A histidine in a loop is the only aromatic residue at this site on a Variovorax response regulator transcription factor. Around it, helices, strands and loops present a mix of hydrophobic and charged side chains. The binder is a nanobody.

Target (possibly one domain of the protein): MRRVLLIDNDASLRRALVRLMRLAGFEVEAFASVEALLDSGSLEHEACLVLDVDMPGAGGIEFKQALVEAGRDRPTIFITASEREGLDAQLARLHPVAVLRKPFTKEDLLEALDLASAGGGLDLGH

Starting nanobody: QVQLVESGGGLVQAGGSLRLSCAASGSISSIFAMGWYRQAPGKQRELVAAIRYDGITNYADSVKGRFTLSRDNAKNTVYLQMNSLKPEDTAVYYCNVRAMGQYWGQGTQVTVSS

Here is the predicted structure of the unmutated complex.
Amino acid sequence: MRRVLLIDNDASLRRALVRLMRLAGFEVEAFASVEALLDSGSLEHEACLVLDVDMPGAGGIEFKQALVEAGRDRPTIFITASEREGLDAQLARLHPVAVLRKPFTKEDLLEALDLASAGGGLDLGH
Amino acid sequence: QVQLVESGGGLVQAGGSLRLSCAASGSISSIFAMGWYRQAPGKQRELVAAIRYDGITNYADSVKGRFTLSRDNAKNTVYLQMNSLKPEDTAVYYCNVRAMGQYWGQGTQVTVSS
Repeated sequence: MRRVLLIDNDASLRRALVRLMRLAGFEVEAFASVEALLDSGSLEHEACLVLDVDMPGAGGIEFKQALVEAGRDRPTIFITASEREGLDAQLARLHPVAVLRKPFTKEDLLEALDLASAGGGLDLGH
Repeated sequence: QVQLVESGGGLVQAGGSLRLSCAASGSISSIFAMGWYRQAPGKQRELVAAIRYDGITNYADSVKGRFTLSRDNAKNTVYLQMNSLKPEDTAVYYCNVRAMGQYWGQGTQVTVSS
């Protein structure tokens, strides 16, 4: 199962990413905010996360931190245009699968998603 | 600055084996994933195998059971053991490292003759 939860408050980018990922065979649910995702109940199922860290309010970083603390973490791809001091260290400590800086190509996103999704290996050794 | 040193490519007959290695050096604060992609002439680059920070390893369907990826964290090095090689495995193999940036090796040619 290649399920993706996307959070990005930019409606145009969100629609474009949903289309791209669905054409590539992912099952995608997209949300304008962390609150909308939490209200949906979609986090009760396994998925990888695509999080925009530039959102106002409860941002992608804070959300990922909360998931880790709650023992409900997911493989995560961060998307950002930000270059603020200390951001790289914050993101790296959260052990994402990838960090994609805007603008990024469709190939960059799809390669990161392949890495984040379960499957491919027959013997994971866990 | 991150540098990737690839080795182990070459010419081999079908059914043979090769072992690729890729060592990452330079200013790398955290590695999220390391692995191998390949590109045959006229085709798009495709994932061969990669290992994530959490130890999960992904393999392309076409190489499962024949290729094994392993990692030496102390040396920031990954190894790709390629067994039962086929002519369709012929490609340039590229090391890939994901950290805050993404880094690619210069590529090593693998040629499998029939």

Numbering runs sequentially along each chain rather than by an antibody scheme. All structures, and all verdicts on binding, come from computation rather than measurement. Each candidate is built on and compared with the template, the best design so far.

## Candidate 1

Problem: Is F32W worth making in the binder?

Solution: Probably not; binding is predicted to fall sharply. In CDR1, F32 rests on target A92, P96 and V97. With tryptophan there, no reliable pose emerges, perhaps because the larger ring crowds this hydrophobic patch.

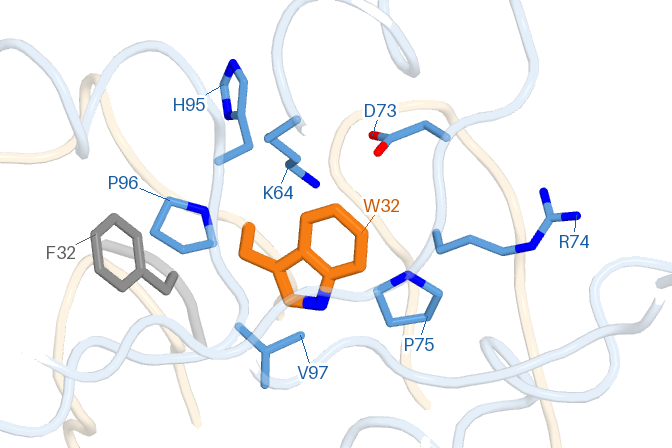
F32W near target H95, P96 and V97, with the old side chain gray, the new one orange and target residues blue. Each close-up shows one of several predicted models, with close polar atoms joined by dashes; the text counts only contacts that most of the models share.

## Candidate 2

Problem: True or false: F32R/R98I would boost affinity for the target.

Solution: False; predicted affinity drops steeply, and the pose becomes uncertain. F32R brings charge to a hydrophobic patch, while R98I, in CDR3, removes a salt bridge with target E111 and contact with A112. Either could be responsible.

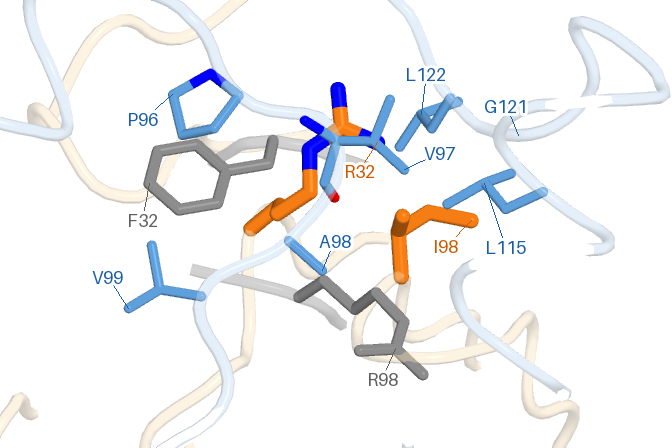
F32R/R98I near target P96, V97, V99 and L115.

## Candidate 3

Problem: D54S/R98L would impair recognition of the target. True?

Solution: True; modelled recognition is badly impaired, with no dependable pose. D54, in CDR2, has no steady target contact, so suspicion falls on leucine's inability to pair with target E111. Neither replacement is tested alone.

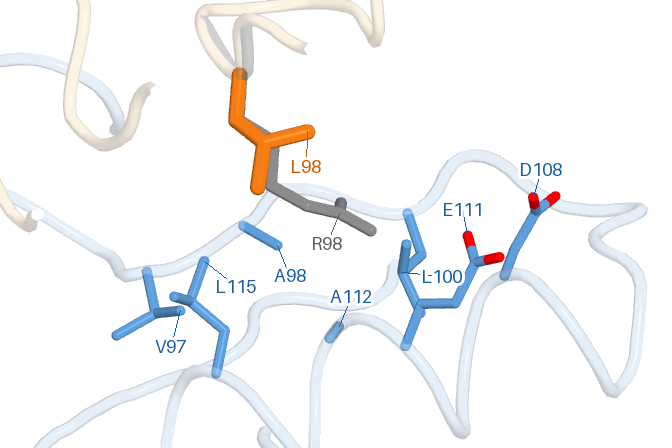
R98L laid onto the template's pose, near target D108, E111 and A112.

## Candidate 4

Problem: Does A33S/Y59S compromise recognition of the target?

Solution: No, predicted recognition improves, and both replacements enter the template. In CDR1, S33 grazes target L115 as alanine does. In CDR2, S59 brushes target H126, whereas tyrosine has no steady partner. Binder F32 gains contact with target V99, and binder R52 with V97, although binder R98 loses its salt bridge. Slightly closer seating may explain the gain, but neither serine can claim it alone.

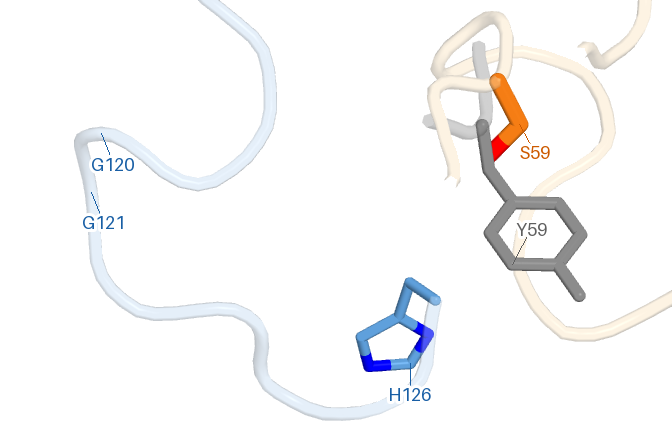
Y59S near target G120, G121 and H126.

## Candidate 5

Problem: Is S30A/R52G affinity-enhancing, affinity-reducing or affinity-neutral?

Solution: Strongly affinity-reducing in the prediction, with no settled pose. S30, in CDR1, only grazes target A92. R52, in CDR2, lies against target P75, V97 and L115 and hydrogen-bonds to the backbone of L115 and A116. Glycine offers no side chain for this, making it the likelier cause.

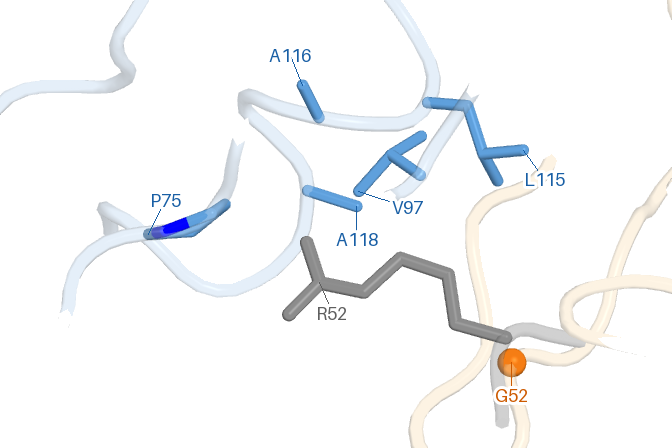
R52G laid onto the template's pose, near target P75, V97, L115 and A116.

## Candidate 6

Problem: Would F32Y/Y53G be worthwhile?

Solution: Probably not; a large loss of binding is expected. Y32 adds a hydrogen bond to the backbone of target V99, but G53, in CDR2, gives up the ring that rests on target H95. The binder shifts, gaining some contacts while its R52 leaves target P75 and V97 and its framework Y37 leaves E111. The gains apparently fail to cover these losses.

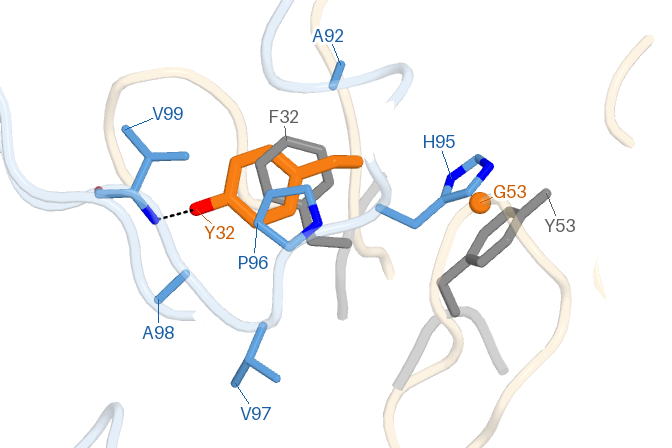
F32Y/Y53G near target A92, H95, P96 and V99.

## Candidate 7

Problem: True or false: S59Y/M100F would raise affinity.

Solution: False; computed affinity falls a long way, and no convincing pose remains. In CDR3, flexible M100 fits against target D88, L91, A92 and V99, where a rigid ring may sit poorly. S59Y also undoes a replacement from candidate 4, so the cause is unresolved.

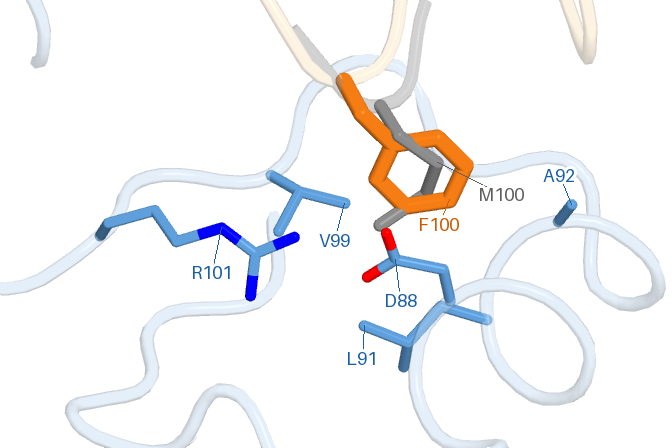
M100F near target D88, L91, A92 and V99.

## Candidate 8

Problem: F32L/R52Y would weaken recognition. True?

Solution: True; predicted recognition is much weaker, and the binder's placement is unclear. Leucine keeps position 32 hydrophobic, but tyrosine is unlikely to reproduce arginine's hydrogen bonds to the backbone of target L115 and A116. Either change may contribute.

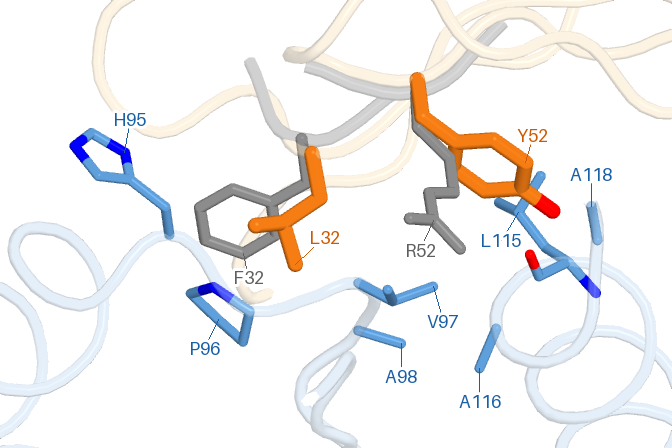
F32L/R52Y laid onto the template's pose, near target P96, V97, L115 and A116.

## Candidate 9

Problem: Is recognition compromised by F32G?

Solution: No, modelled recognition improves, and G32 joins the template. Phenylalanine's packing against target A92, P96, V97 and V99 dwindles to light contact with P96 and V97, and the binder shifts. Its S33 now forms a backbone-to-backbone hydrogen bond with target V97, its S30 meets A92, and its Y37 hydrogen-bonds to E111. Binder N58 loses target D114 and A118, and binder M100 loses L91. Removing the side chain plausibly lets CDR1 approach the target's backbone.

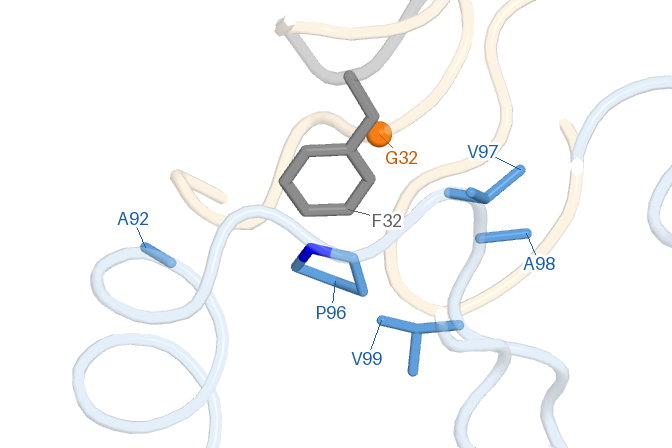
F32G near target A92, P96, V97 and V99.

## Candidate 10

Problem: Is Y53W affinity-enhancing, affinity-reducing or affinity-neutral?

Solution: Affinity-reducing, by prediction. Tryptophan keeps tyrosine's packing against target H95 and adds a hydrogen bond to it, while binder S30 trades packing on target A92 for D88. These contacts do not clearly explain the decline.

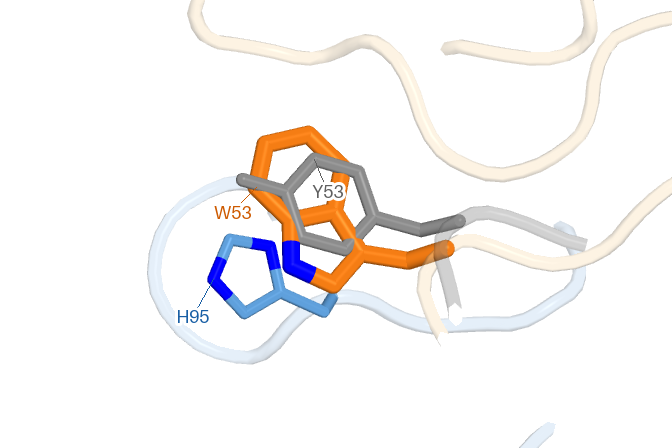
Y53W beside target H95.

## Candidate 11

Problem: Is Q102L worth adopting?

Solution: Probably not; binding is predicted to weaken greatly. In CDR3, Q102 hydrogen-bonds to target D108, which leucine's hydrocarbon side chain cannot do. Backbone bonds from binder S33 to target V97 and binder G101 to target V99 also vanish, suggesting that glutamine helps steady the wider interface.

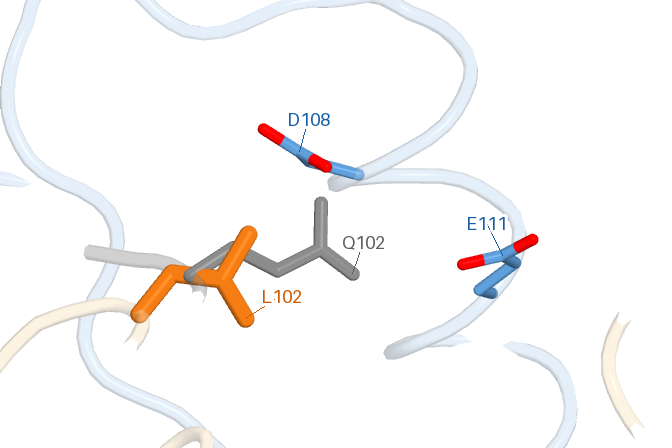
Q102L near target D108 and E111.

## Candidate 12

Problem: True or false: Y53L/R98S would boost affinity.

Solution: False; expected affinity is far lower, with no trustworthy pose. Y53L removes the ring against target H95. In this template, binder R98 touches target A98 and again forms a salt bridge with E111, which short, uncharged serine cannot replace. Both losses could matter.

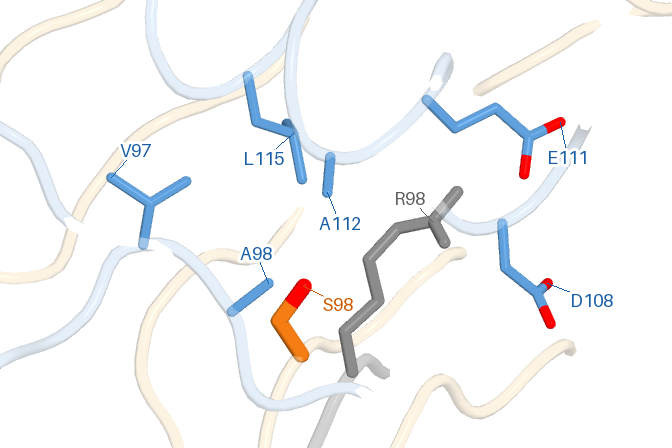
R98S near target A98, D108 and E111.

## Candidate 13

Problem: R52T/Y53V would impair recognition. True?

Solution: True; computed recognition suffers heavily, and no clear pose is found. These short, branched side chains probably lack the reach of arginine toward target L115 and A116, and of tyrosine toward H95. Their effects cannot be separated.

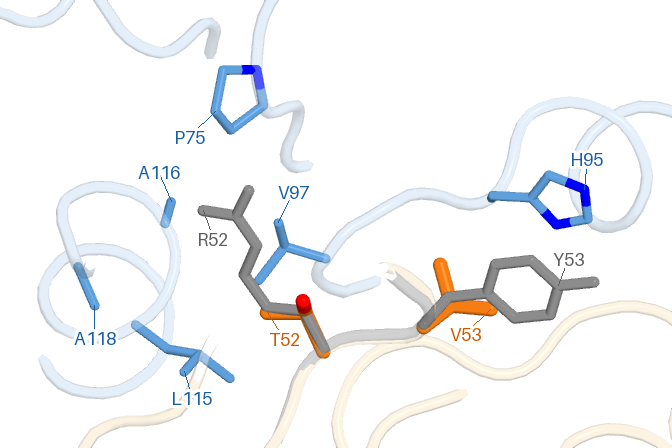
R52T/Y53V laid onto the template's pose, near target H95, L115 and A116.

## Candidate 14

Problem: Does G101Y compromise recognition?

Solution: Yes, severely, in the prediction. Binder G101, in CDR3, makes a backbone-to-backbone hydrogen bond with target V99. Tyrosine loses this and leans on target R101 instead, while binder R98 loses contact with target A98. As at position 32, glycine seems to allow the backbones to meet.

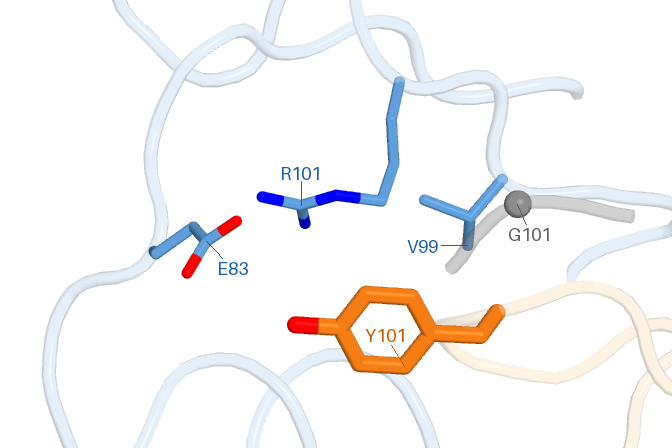
G101Y near target E83, V99 and R101.

## Candidate 15

Problem: Is S33A affinity-enhancing, affinity-reducing or affinity-neutral?

Solution: Markedly affinity-reducing, as modelled. Restoring alanine loses the backbone hydrogen bond with target V97, leaving only light contact with V97 and L115. That bond does not use serine's hydroxyl, so the effect is presumably indirect, perhaps through the shape of CDR1.

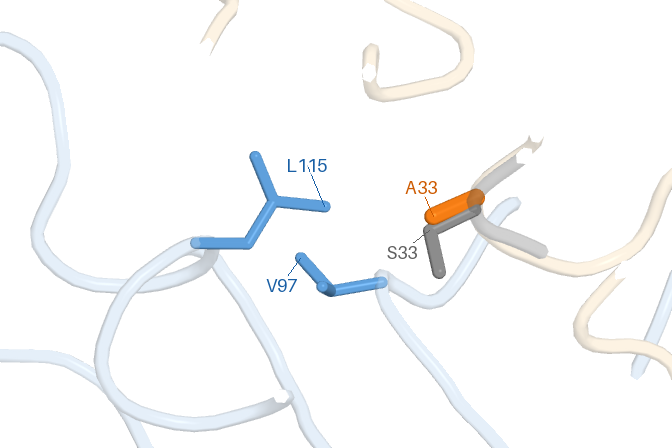
S33A near target V97 and L115.

## Candidate 16

Problem: Is R52K worth it?

Solution: Probably not; a steep fall in binding is predicted, with no credible pose. Lysine keeps the positive charge but lacks arginine's flat guanidinium group, which can donate hydrogen bonds to neighbouring backbone carbonyls such as those of target L115 and A116. This single replacement suggests that charge alone is insufficient.

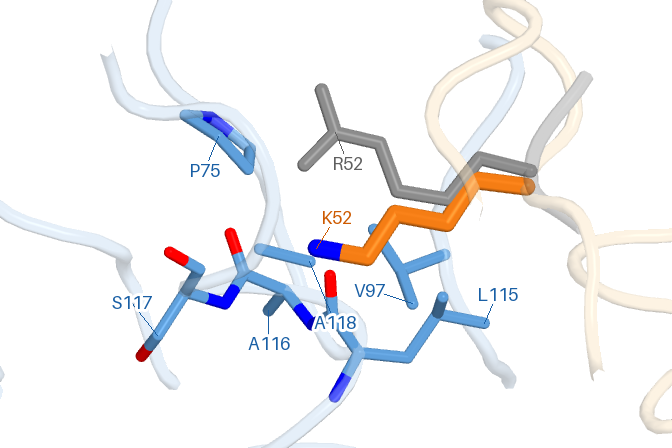
R52K laid onto the template's pose, near target P75, V97, L115 and A116.

## Candidate 17

Problem: True or false: I51F/M100F would increase affinity.

Solution: False; predicted affinity plunges, and the pose is unresolved. I51, in CDR2, only skims target L115, while M100 now fits against target L87, D88 and V99. Either ring could be too bulky. M100F fares poorly again, but again in company.

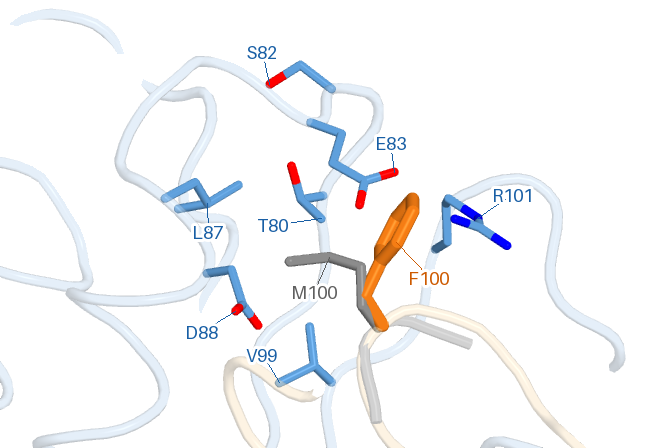
M100F laid onto the template's pose, near target L87, D88 and V99.

## Candidate 18

Problem: S30D/I56G would impair recognition. True?

Solution: True; modelled recognition declines. S30 hydrogen-bonds to target D88 and packs against L91 and A92. Aspartate, possibly repelled by D88, contacts target H95 instead. In CDR2, G56 gives up isoleucine's packing on target A118. The binder shifts and loses its backbone bonds with target V97 and V99, though neither replacement can be singled out.

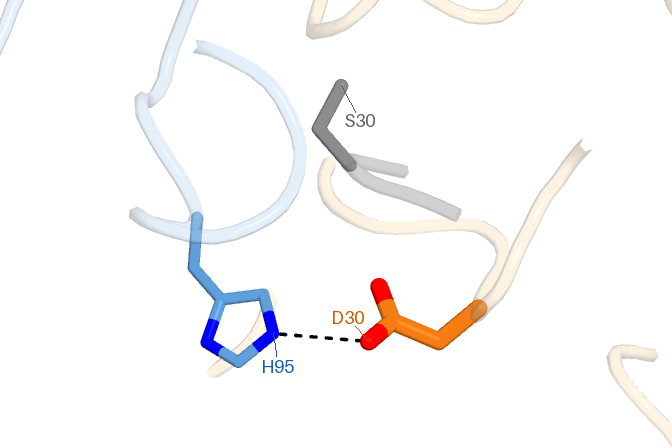
S30D near target H95, with the old binder laid onto the new pose.

## What this target wants

The best design is candidate 9, carrying F32G/A33S/Y59S. Its predicted binding is far better than that of the starting nanobody, and its modelled interface is confident.

Final nanobody: QVQLVESGGGLVQAGGSLRLSCAASGSISSIGSMGWYRQAPGKQRELVAAIRYDGITNSADSVKGRFTLSRDNAKNTVYLQMNSLKPEDTAVYYCNVRAMGQYWGQGTQVTVSS

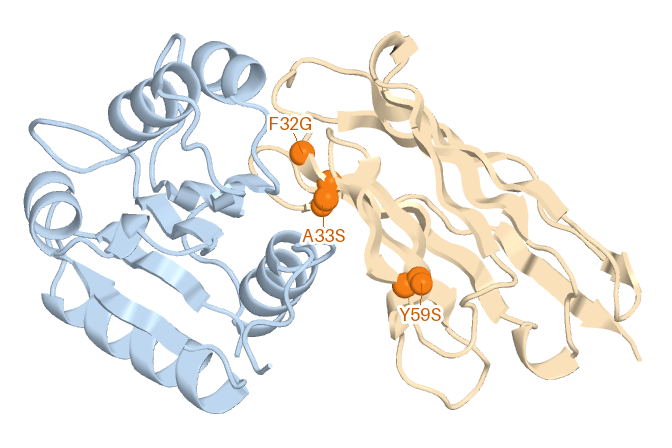
The final complex, with the target pale blue, the binder pale orange and side chains that differ from the start as orange spheres.

The predictions favor backbone contact with target V97 and V99, supported by glycine at binder positions 32 and 101 and serine at 33. They also favor arginine at binder position 52 for the backbone of target L115 and A116, glutamine at 102 for target D108, and tyrosine over tryptophan at 53 for target H95.

With less certainty, because they change only in pairs, they favor keeping binder R98 opposite target E111, flexible M100 against target L87 and V99, neutral S30 beside target D88, and hydrophobic I56 against target A118. Binder Y37 also engages target E111 but is untested.

On this evidence, avoid bulk where the backbones meet, lysine as a stand-in for binder R52, and hydrophobic replacements for the binder's polar partners of the target's acidic residues.